Engineer: This site mixes greasy side chains with charged ones, along a short helix, a loop and neighboring strands. How does a binder cover the nonpolar parts while satisfying the polar groups it takes away from water?

The target is a flavin reductase like domain-containing protein from Sphingomonadaceae: MFRQSMRRLASSVSVVACLADGEWVGMSATSVTSLTMDPPALLVCVNKQASMAAHLTLGMHFSVNLLNREHEGLSAAFGSSKLRAERFKDGGWAAGSSGVPVMGEALAAIECTVDKMVEYGSHVIVIGRVEEVRMGNEAHPLVYFDGKYR

The starting design is a 94-residue minibinder: GEAEVERFLEQFDPSVRFSFRNIRASPRRGPRALARFLRFLPEDYGGISPENQARFLQLFEEAHPEAAEEARRAVREALAPRQSPAELAEILRN

In silico complex, binder last:
Amino acid sequence: MFRQSMRRLASSVSVVACLADGEWVGMSATSVTSLTMDPPALLVCVNKQASMAAHLTLGMHFSVNLLNREHEGLSAAFGSSKLRAERFKDGGWAAGSSGVPVMGEALAAIECTVDKMVEYGSHVIVIGRVEEVRMGNEAHPLVYFDGKYR
Amino acid sequence: GEAEVERFLEQFDPSVRFSFRNIRASPRRGPRALARFLRFLPEDYGGISPENQARFLQLFEEAHPEAAEEARRAVREALAPRQSPAELAEILRN
Repeated sequence: MFRQSMRRLASSVSVVACLADGEWVGMSATSVTSLTMDPPALLVCVNKQASMAAHLTLGMHFSVNLLNREHEGLSAAFGSSKLRAERFKDGGWAAGSSGVPVMGEALAAIECTVDKMVEYGSHVIVIGRVEEVRMGNEAHPLVYFDGKYR
Repeated sequence: GEAEVERFLEQFDPSVRFSFRNIRASPRRGPRALARFLRFLPEDYGGISPENQARFLQLFEEAHPEAAEEARRAVREALAPRQSPAELAEILRN
């Protein structure tokens, strides 16, 4: 019942991305939350089994890239290992000031530094201190609701 | 050994422990990650004293003798007394 109830929680879709071993990596996420403005910070929940988790350290840079409705295919590519080669081809990705991938087509792209991590069960809560924000064009956000992109 | 590492880590915040375990797991990315970690680690975590910095480096070197010189160099550069903004940005880059 918990999983069914959570399908009714409409969530915006993001791609969380970083530079790991000289390679751009990323994951789609619906767990990004604005945490506080003092200092500006957000959080994201990362499954410990995700490949990104092995790279997480204090001081690591990552980006949060807010998706719009045109990016459904892009989001799906980050959720599938079979589509790994397609992940950074669309979306206007470029290196940010820290070298992390930053999505030019995003509603907003937020560069962060890992400032704190809290393990709980299968996941780690990653608190990111905001370093830089790039605003994109306004568009309808990509939303995940009831198991579907909206 | 592993028991020695875990005893050392017990004094630190869980974020510090999680980070160092990831750093120590990889000889390839570990040297730069260790340097960034030690440069970033705030004093209120109890882990940035010269003694603790040296100990983190020592434990990494013991786990990865083949990466020890690279780690030593990266950490020395990251903890140098003065750095330009460009040098600091490069040290902190993933």

Analyst: Every structure here is a model, and every verdict on binding is computed from it rather than measured. The binder starts with its second and third helices against the target's stretch from A53 to H61 and its strand from T113 to E119. Each mutant is compared with the incumbent, the best design so far.

Engineer: Would you expect the binder mutations S15->K and F18->L to help it engage the target?

Analyst: No, they should hinder engagement severely. Binder S15 sits against target L58 and hydrogen-bonds to the backbone of M117, while binder F18 rests on target M117 and E119. The mutant has no reliable docked arrangement. Lysine may be too long for the serine's space, and leucine covers less than a ring, but their effects can't be separated.

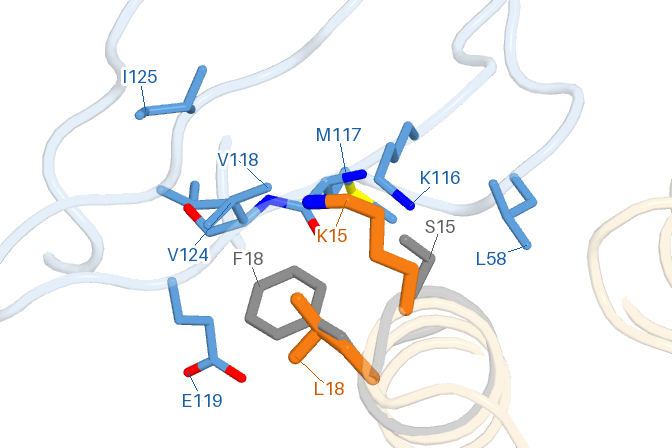
S15->K and F18->L near target L58, M117 and E119, overlaid on the earlier pose, with old side chains gray, new ones orange and target residues blue. Dashes in these pictures mark polar contacts in a single prediction; the text follows the consensus of the predictions, so the two can differ.

Engineer: Is F18->L with F40->L likely to strengthen binding?

Analyst: No, it probably weakens it greatly. Binder F40, on the third helix, covers target L58, G59, T113 and D115. With both rings gone, the model again cannot place the binder with confidence. Being hydrophobic is apparently not enough for at least one of these positions.

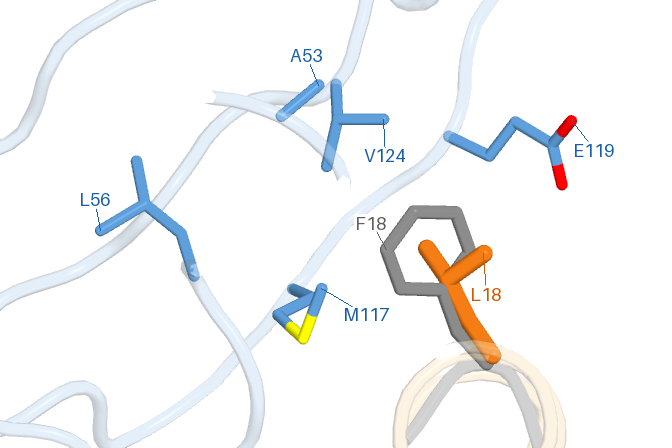
F18->L beside target M117, E119 and V124.

Engineer: Are F40->N and L92->Y likely to be harmful to binding?

Analyst: Yes, the prediction is plainly worse. Binder N40 keeps only target G59 from the ring's patch, as might be expected of a small polar group. Near the binder's C-terminus, position 92 loses its backbone hydrogen bond to target H61. Binder R36 and N94 also lose hydrogen bonds, so the damage has several possible sources.

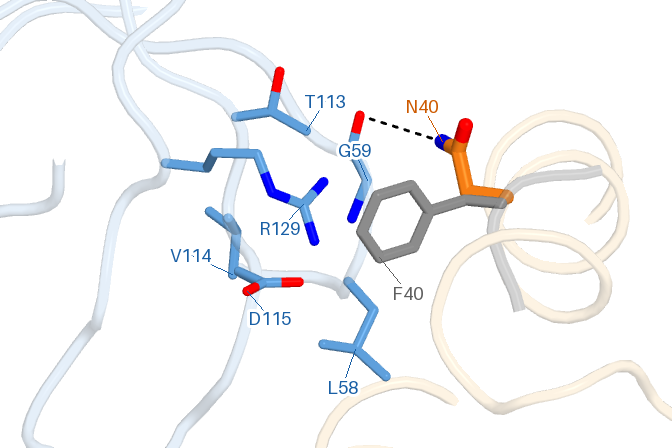
F40->N with target L58, G59, T113 and D115.

Engineer: Would you expect P14->E and Y45->R to help engagement?

Analyst: Yes, they should help, and this mutant becomes the incumbent. Binder P14, on the second helix, has no lasting contact, whereas E14 lies against target V118, albeit near the like-charged E119. Binder loop residue Y45 touches target L58 and bonds to the backbone of D115, which R45 only grazes. The new V118 contact may help, as may a positive charge near an aspartate, but neither mutation is isolated.

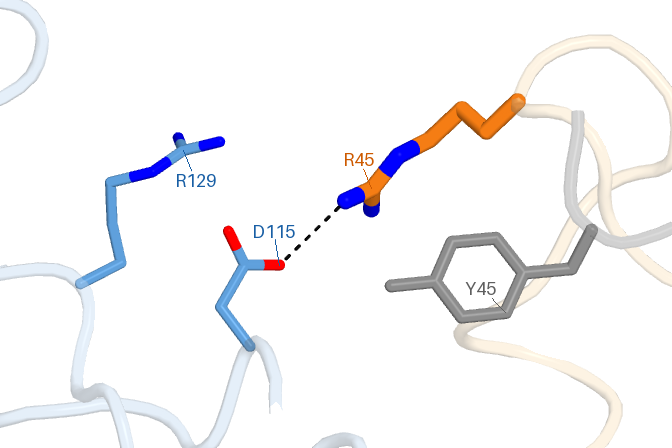
Y45->R near target D115 and R129, with the old binder overlaid on the new pose.

Engineer: Are E14->K, R21->N and F40->Y together likely to strengthen binding?

Analyst: No, they probably weaken it sharply. Binder K14 leaves target V118, and binder N21 gives up the arginine's salt bridge to target E119. Binder Y40 keeps the ring's contacts and adds a hydrogen bond to target D115. That evidently doesn't cover the losses, which include binder N22's bonds to the backbone of target A53 and L56.

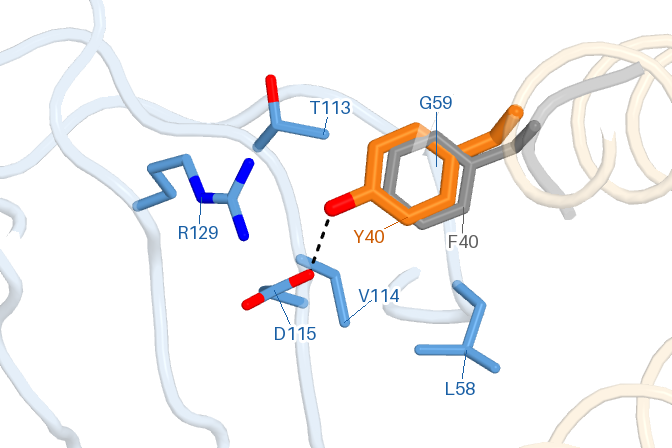
F40->Y with target L58, G59, T113 and D115.

Engineer: Are F18->Q and R93->N likely to be harmful to binding?

Analyst: Yes, likely very harmful, with no dependable pose. In the incumbent, binder F18 lies on target M117, E119 and V124, while R93 in the binder's tail only skims the surface. I suspect position 18, since an amide is a poor partner for methionine and valine.

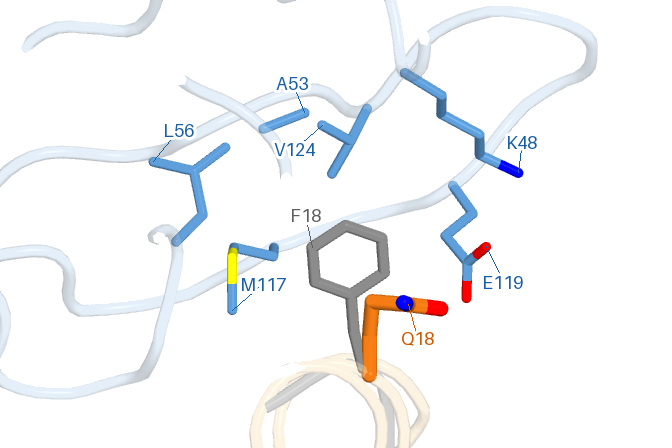
F18->Q near target M117, E119 and V124, overlaid on the earlier pose.

Engineer: Would you expect I23->A, R36->Q and R93->P to help engagement?

Analyst: No, they should hinder it greatly. Binder I23 and R36 meet target T57 from different helices, one by packing and one by a hydrogen bond. The shorter replacements lose both contacts, though Q36 still touches target M60. Binder P93 loses the tail's light contacts there, and N22 again lets go of the target backbone. Loosening the hold around T57 may shift the second helix.

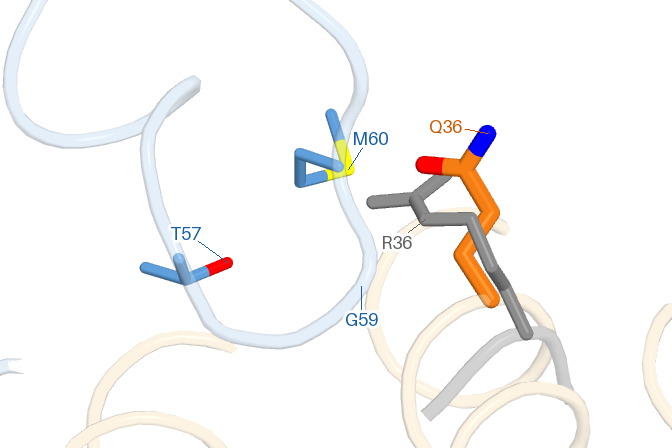
R36->Q beside target T57, G59 and M60.

Engineer: Is S19->Q with R29->N likely to strengthen binding?

Analyst: No, it probably weakens it drastically, and no convincing complex emerges. Binder S19 fits against target T57 and hydrogen-bonds to the backbone of L58. Binder R29 lies on target H55 and forms a salt bridge with D21. Glutamine could crowd the first site, while asparagine lacks the charge and reach for the second.

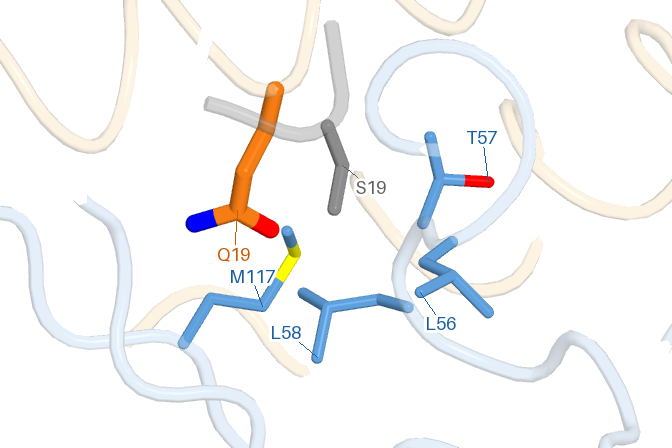
S19->Q with target L56, T57, L58 and M117.

Engineer: Are F37->M and N52->D likely to be harmful to binding?

Analyst: No, likely beneficial, and both pass into the incumbent. Binder F37 presses on target L58, while M37 touches it only lightly. Position 52, on the binder's fourth helix, has no persistent contact either way, and binder L92 loses its bond to target H61. The contacts don't explain the gain.

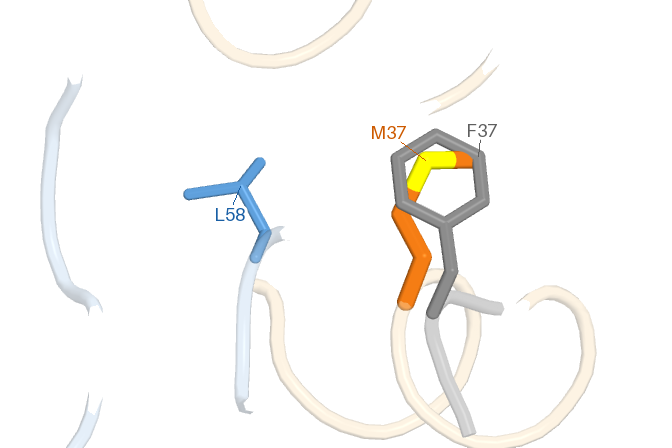
F37->M next to target L58.

Engineer: Would you expect N22->Y and R93->Q to help engagement?

Analyst: No, they should hinder it severely. Binder N22 bonds to the backbone of both target A53 and L56. Tyrosine lies on A53 and A54 and bonds to the target's K48 backbone instead. Binder Q93 loses faint contacts, while R29, R36 and N94 each lose a hydrogen bond. A compact amide seems to suit this spot better than a bulky ring.

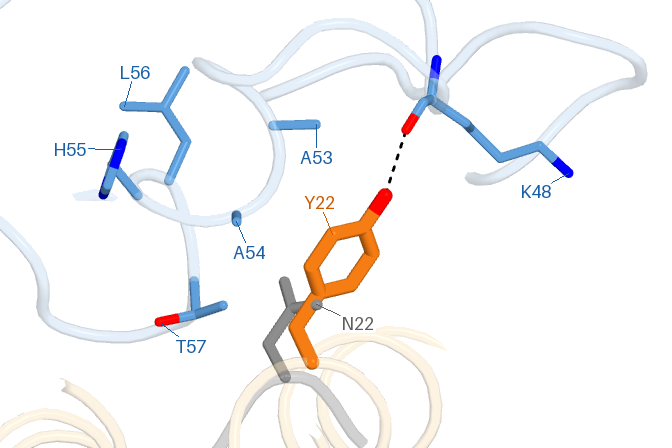
N22->Y with target K48, A53, A54 and L56.

Engineer: Is R76->A with N94->Q likely to strengthen binding?

Analyst: No, it is probably neutral, so the incumbent stays. Position 76, on the binder's fifth helix, has no regular target contact before or after. The terminal N94 bonds to the backbone of target L19 and H61 and touches M60, and glutamine keeps none of that. Those bonds appear dispensable, perhaps because a chain end is mobile.

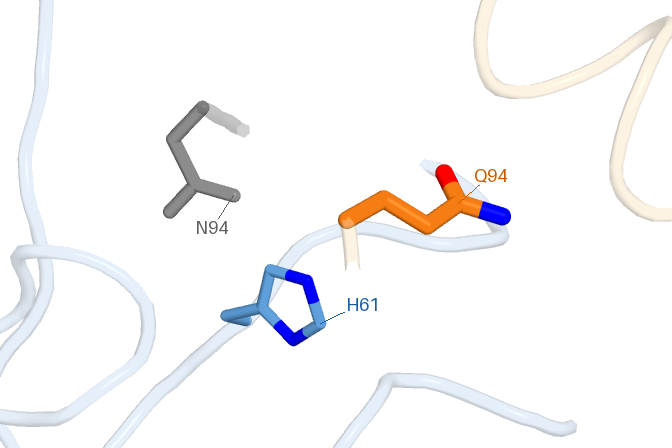
N94->Q near target H61, with the old binder overlaid on the new pose.

Engineer: Are S15->Q and S19->Q likely to be harmful to binding?

Analyst: Yes, likely very harmful, and the model finds no trustworthy placement. These binder serines, one helical turn apart, bond to the backbone of target M117 and L58 respectively. Glutamine can hydrogen-bond too, but its length would plausibly hold the helix away from the surface.

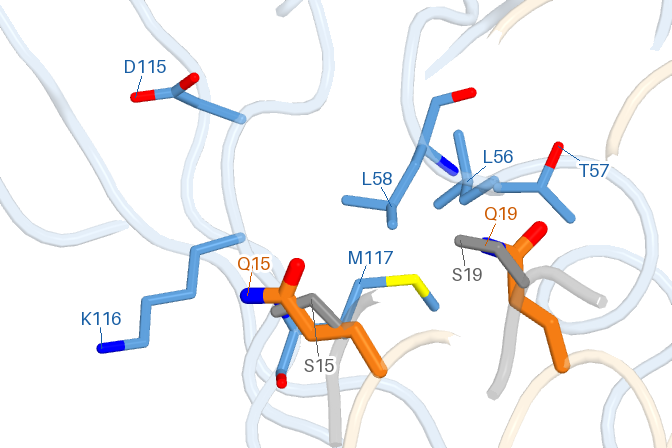
S15->Q and S19->Q with target T57, L58 and M117.

Engineer: Would you expect E14->S, F18->M and F40->Y to help engagement?

Analyst: No, predicted engagement seems unaffected, and the incumbent stands. Binder S14 trades the glutamate's contacts with target V118 and the E119 backbone for a bond to the M117 backbone. Binder M18 retains target M117, E119 and V124, perhaps because methionine has reach that leucine lacks and a nonpolar character that glutamine lacks. Binder Y40 again adds a bond to target D115, so tyrosine looks tolerable here.

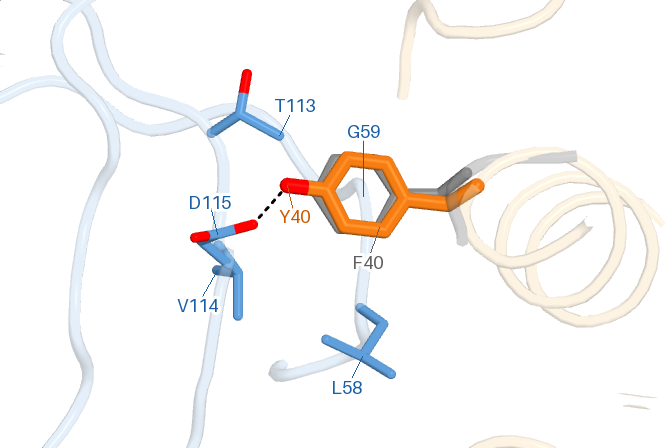
F40->Y against target L58, G59, T113 and D115.

Engineer: Are E14->N, R28->E and R36->A likely to strengthen binding?

Analyst: No, they probably weaken it. Binder N14 loses target V118 and E119, and binder A36 loses target T57 and G59, keeping M60. In the binder's loop, E28 brushes target D21 as the arginine does, but now with like charge. Binder N22 also loses its backbone bonds. A new salt bridge from binder D44 to target R129 doesn't make up the difference.

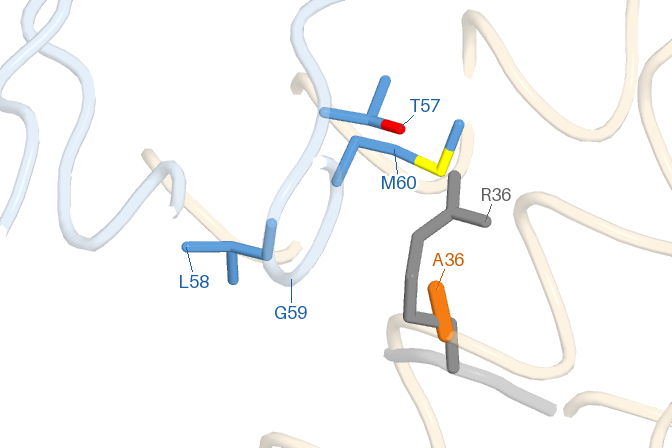
R36->A beside target T57, G59 and M60.

Engineer: Are E14->R and N94->T likely to be harmful to binding?

Analyst: Yes, likely very harmful. Binder R14 only grazes target M117 and V118, without the glutamate's bond to the E119 backbone. Binder T94 drops the terminal contacts, but Q94 does so at no apparent cost, which points toward position 14. Both mutants with a positive charge there fare badly, despite the acidic target E119 nearby.

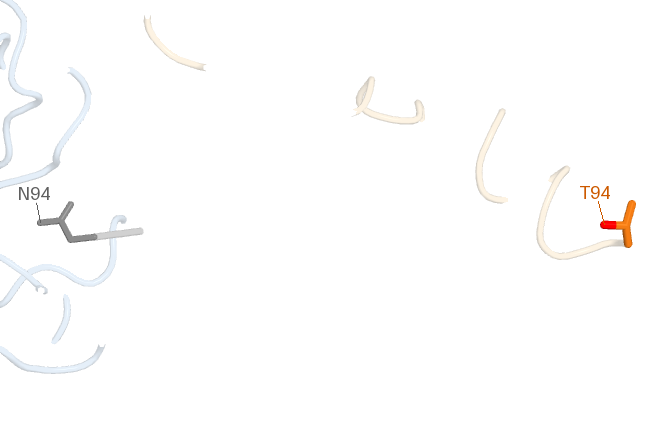
N94->T, with the old binder overlaid on the new pose and no target residue close enough to draw.

Engineer: Would you expect L41->M and N94->M to help engagement?

Analyst: No, predicted engagement is about the same, so neither is kept. Binder position 41 exchanges a glancing contact with target L58 for one with R129. Binder M94 loses the asparagine's bonds and just skims target L19, D21 and G22. Binder E43 gains a salt bridge to target R129, with no net benefit.

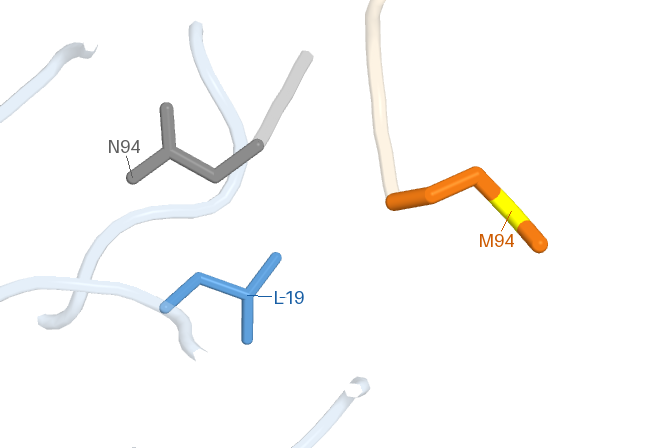
N94->M near target L19, with the old binder overlaid on the new pose.

Engineer: Are R21->K, P42->M and A86->E likely to strengthen binding?

Analyst: Yes, likely, and this mutant takes over as incumbent. Binder R21 has only a faint contact with target E119 by now, and none of the three new residues has a stable one anywhere. Binder D44 gains a salt bridge to target R129, while binder F40 loses target T113 and N94 loses one bond. Removing a proline could reshape the third helix, but the contacts leave the cause uncertain.

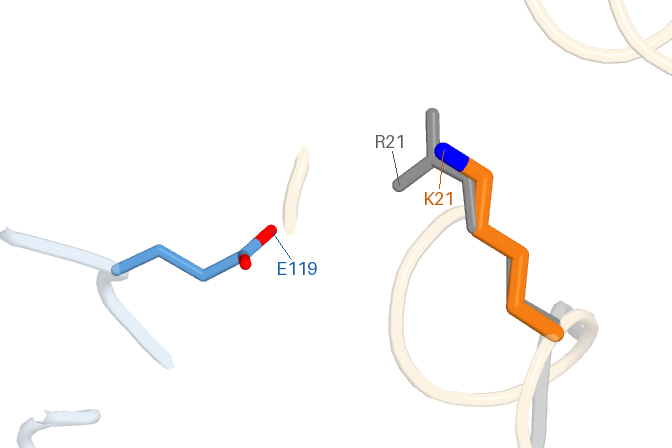
R21->K near target E119.

Engineer: Which design comes out best overall?

Analyst: That one, carrying P14->E, R21->K, F37->M, P42->M, Y45->R, N52->D and A86->E. It is predicted to bind far better than the start, with a confidently modeled interface.

Its sequence is: GEAEVERFLEQFDESVRFSFKNIRASPRRGPRALARMLRFLMEDRGGISPEDQARFLQLFEEAHPEAAEEARRAVREALAPRQSPEELAEILRN

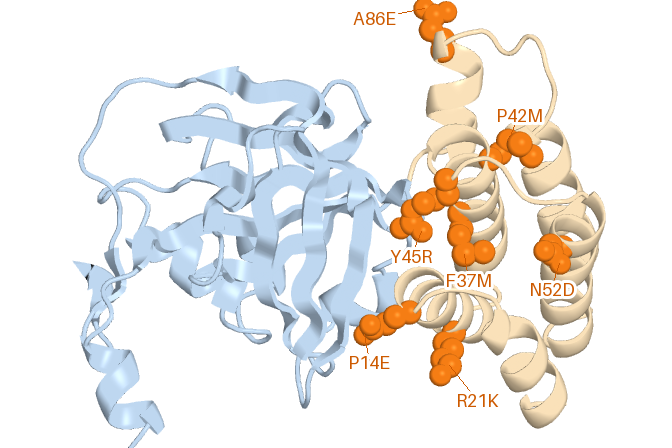
The final complex, with the target pale blue, the binder pale orange and side chains that differ from the start as orange spheres.

Engineer: So what does this target want from a binder?

Analyst: Since the mutations come in groups, single-position preferences are inferences. The predictions favor a second helix with small serines at binder positions 15 and 19 and asparagine at 22, all bonding to target backbone. They favor phenylalanine or methionine at 18 over target M117 and V124, and an aromatic ring at 40 over target L58 and G59. Binder I23 and R36 hold target T57, binder R29 meets target D21 and H55, and glutamate at 14 suits target V118, with serine tolerated.

The predictions disfavor long side chains at 15 and 19, a ring at 22, leucine or glutamine at 18, shorter residues at 23, 29, 36 and 40, and positive charge at 14. The terminal residue looks forgiving. The favored changes lie around the edges or away from the site, leaving the backbone bonds and both central rings in place.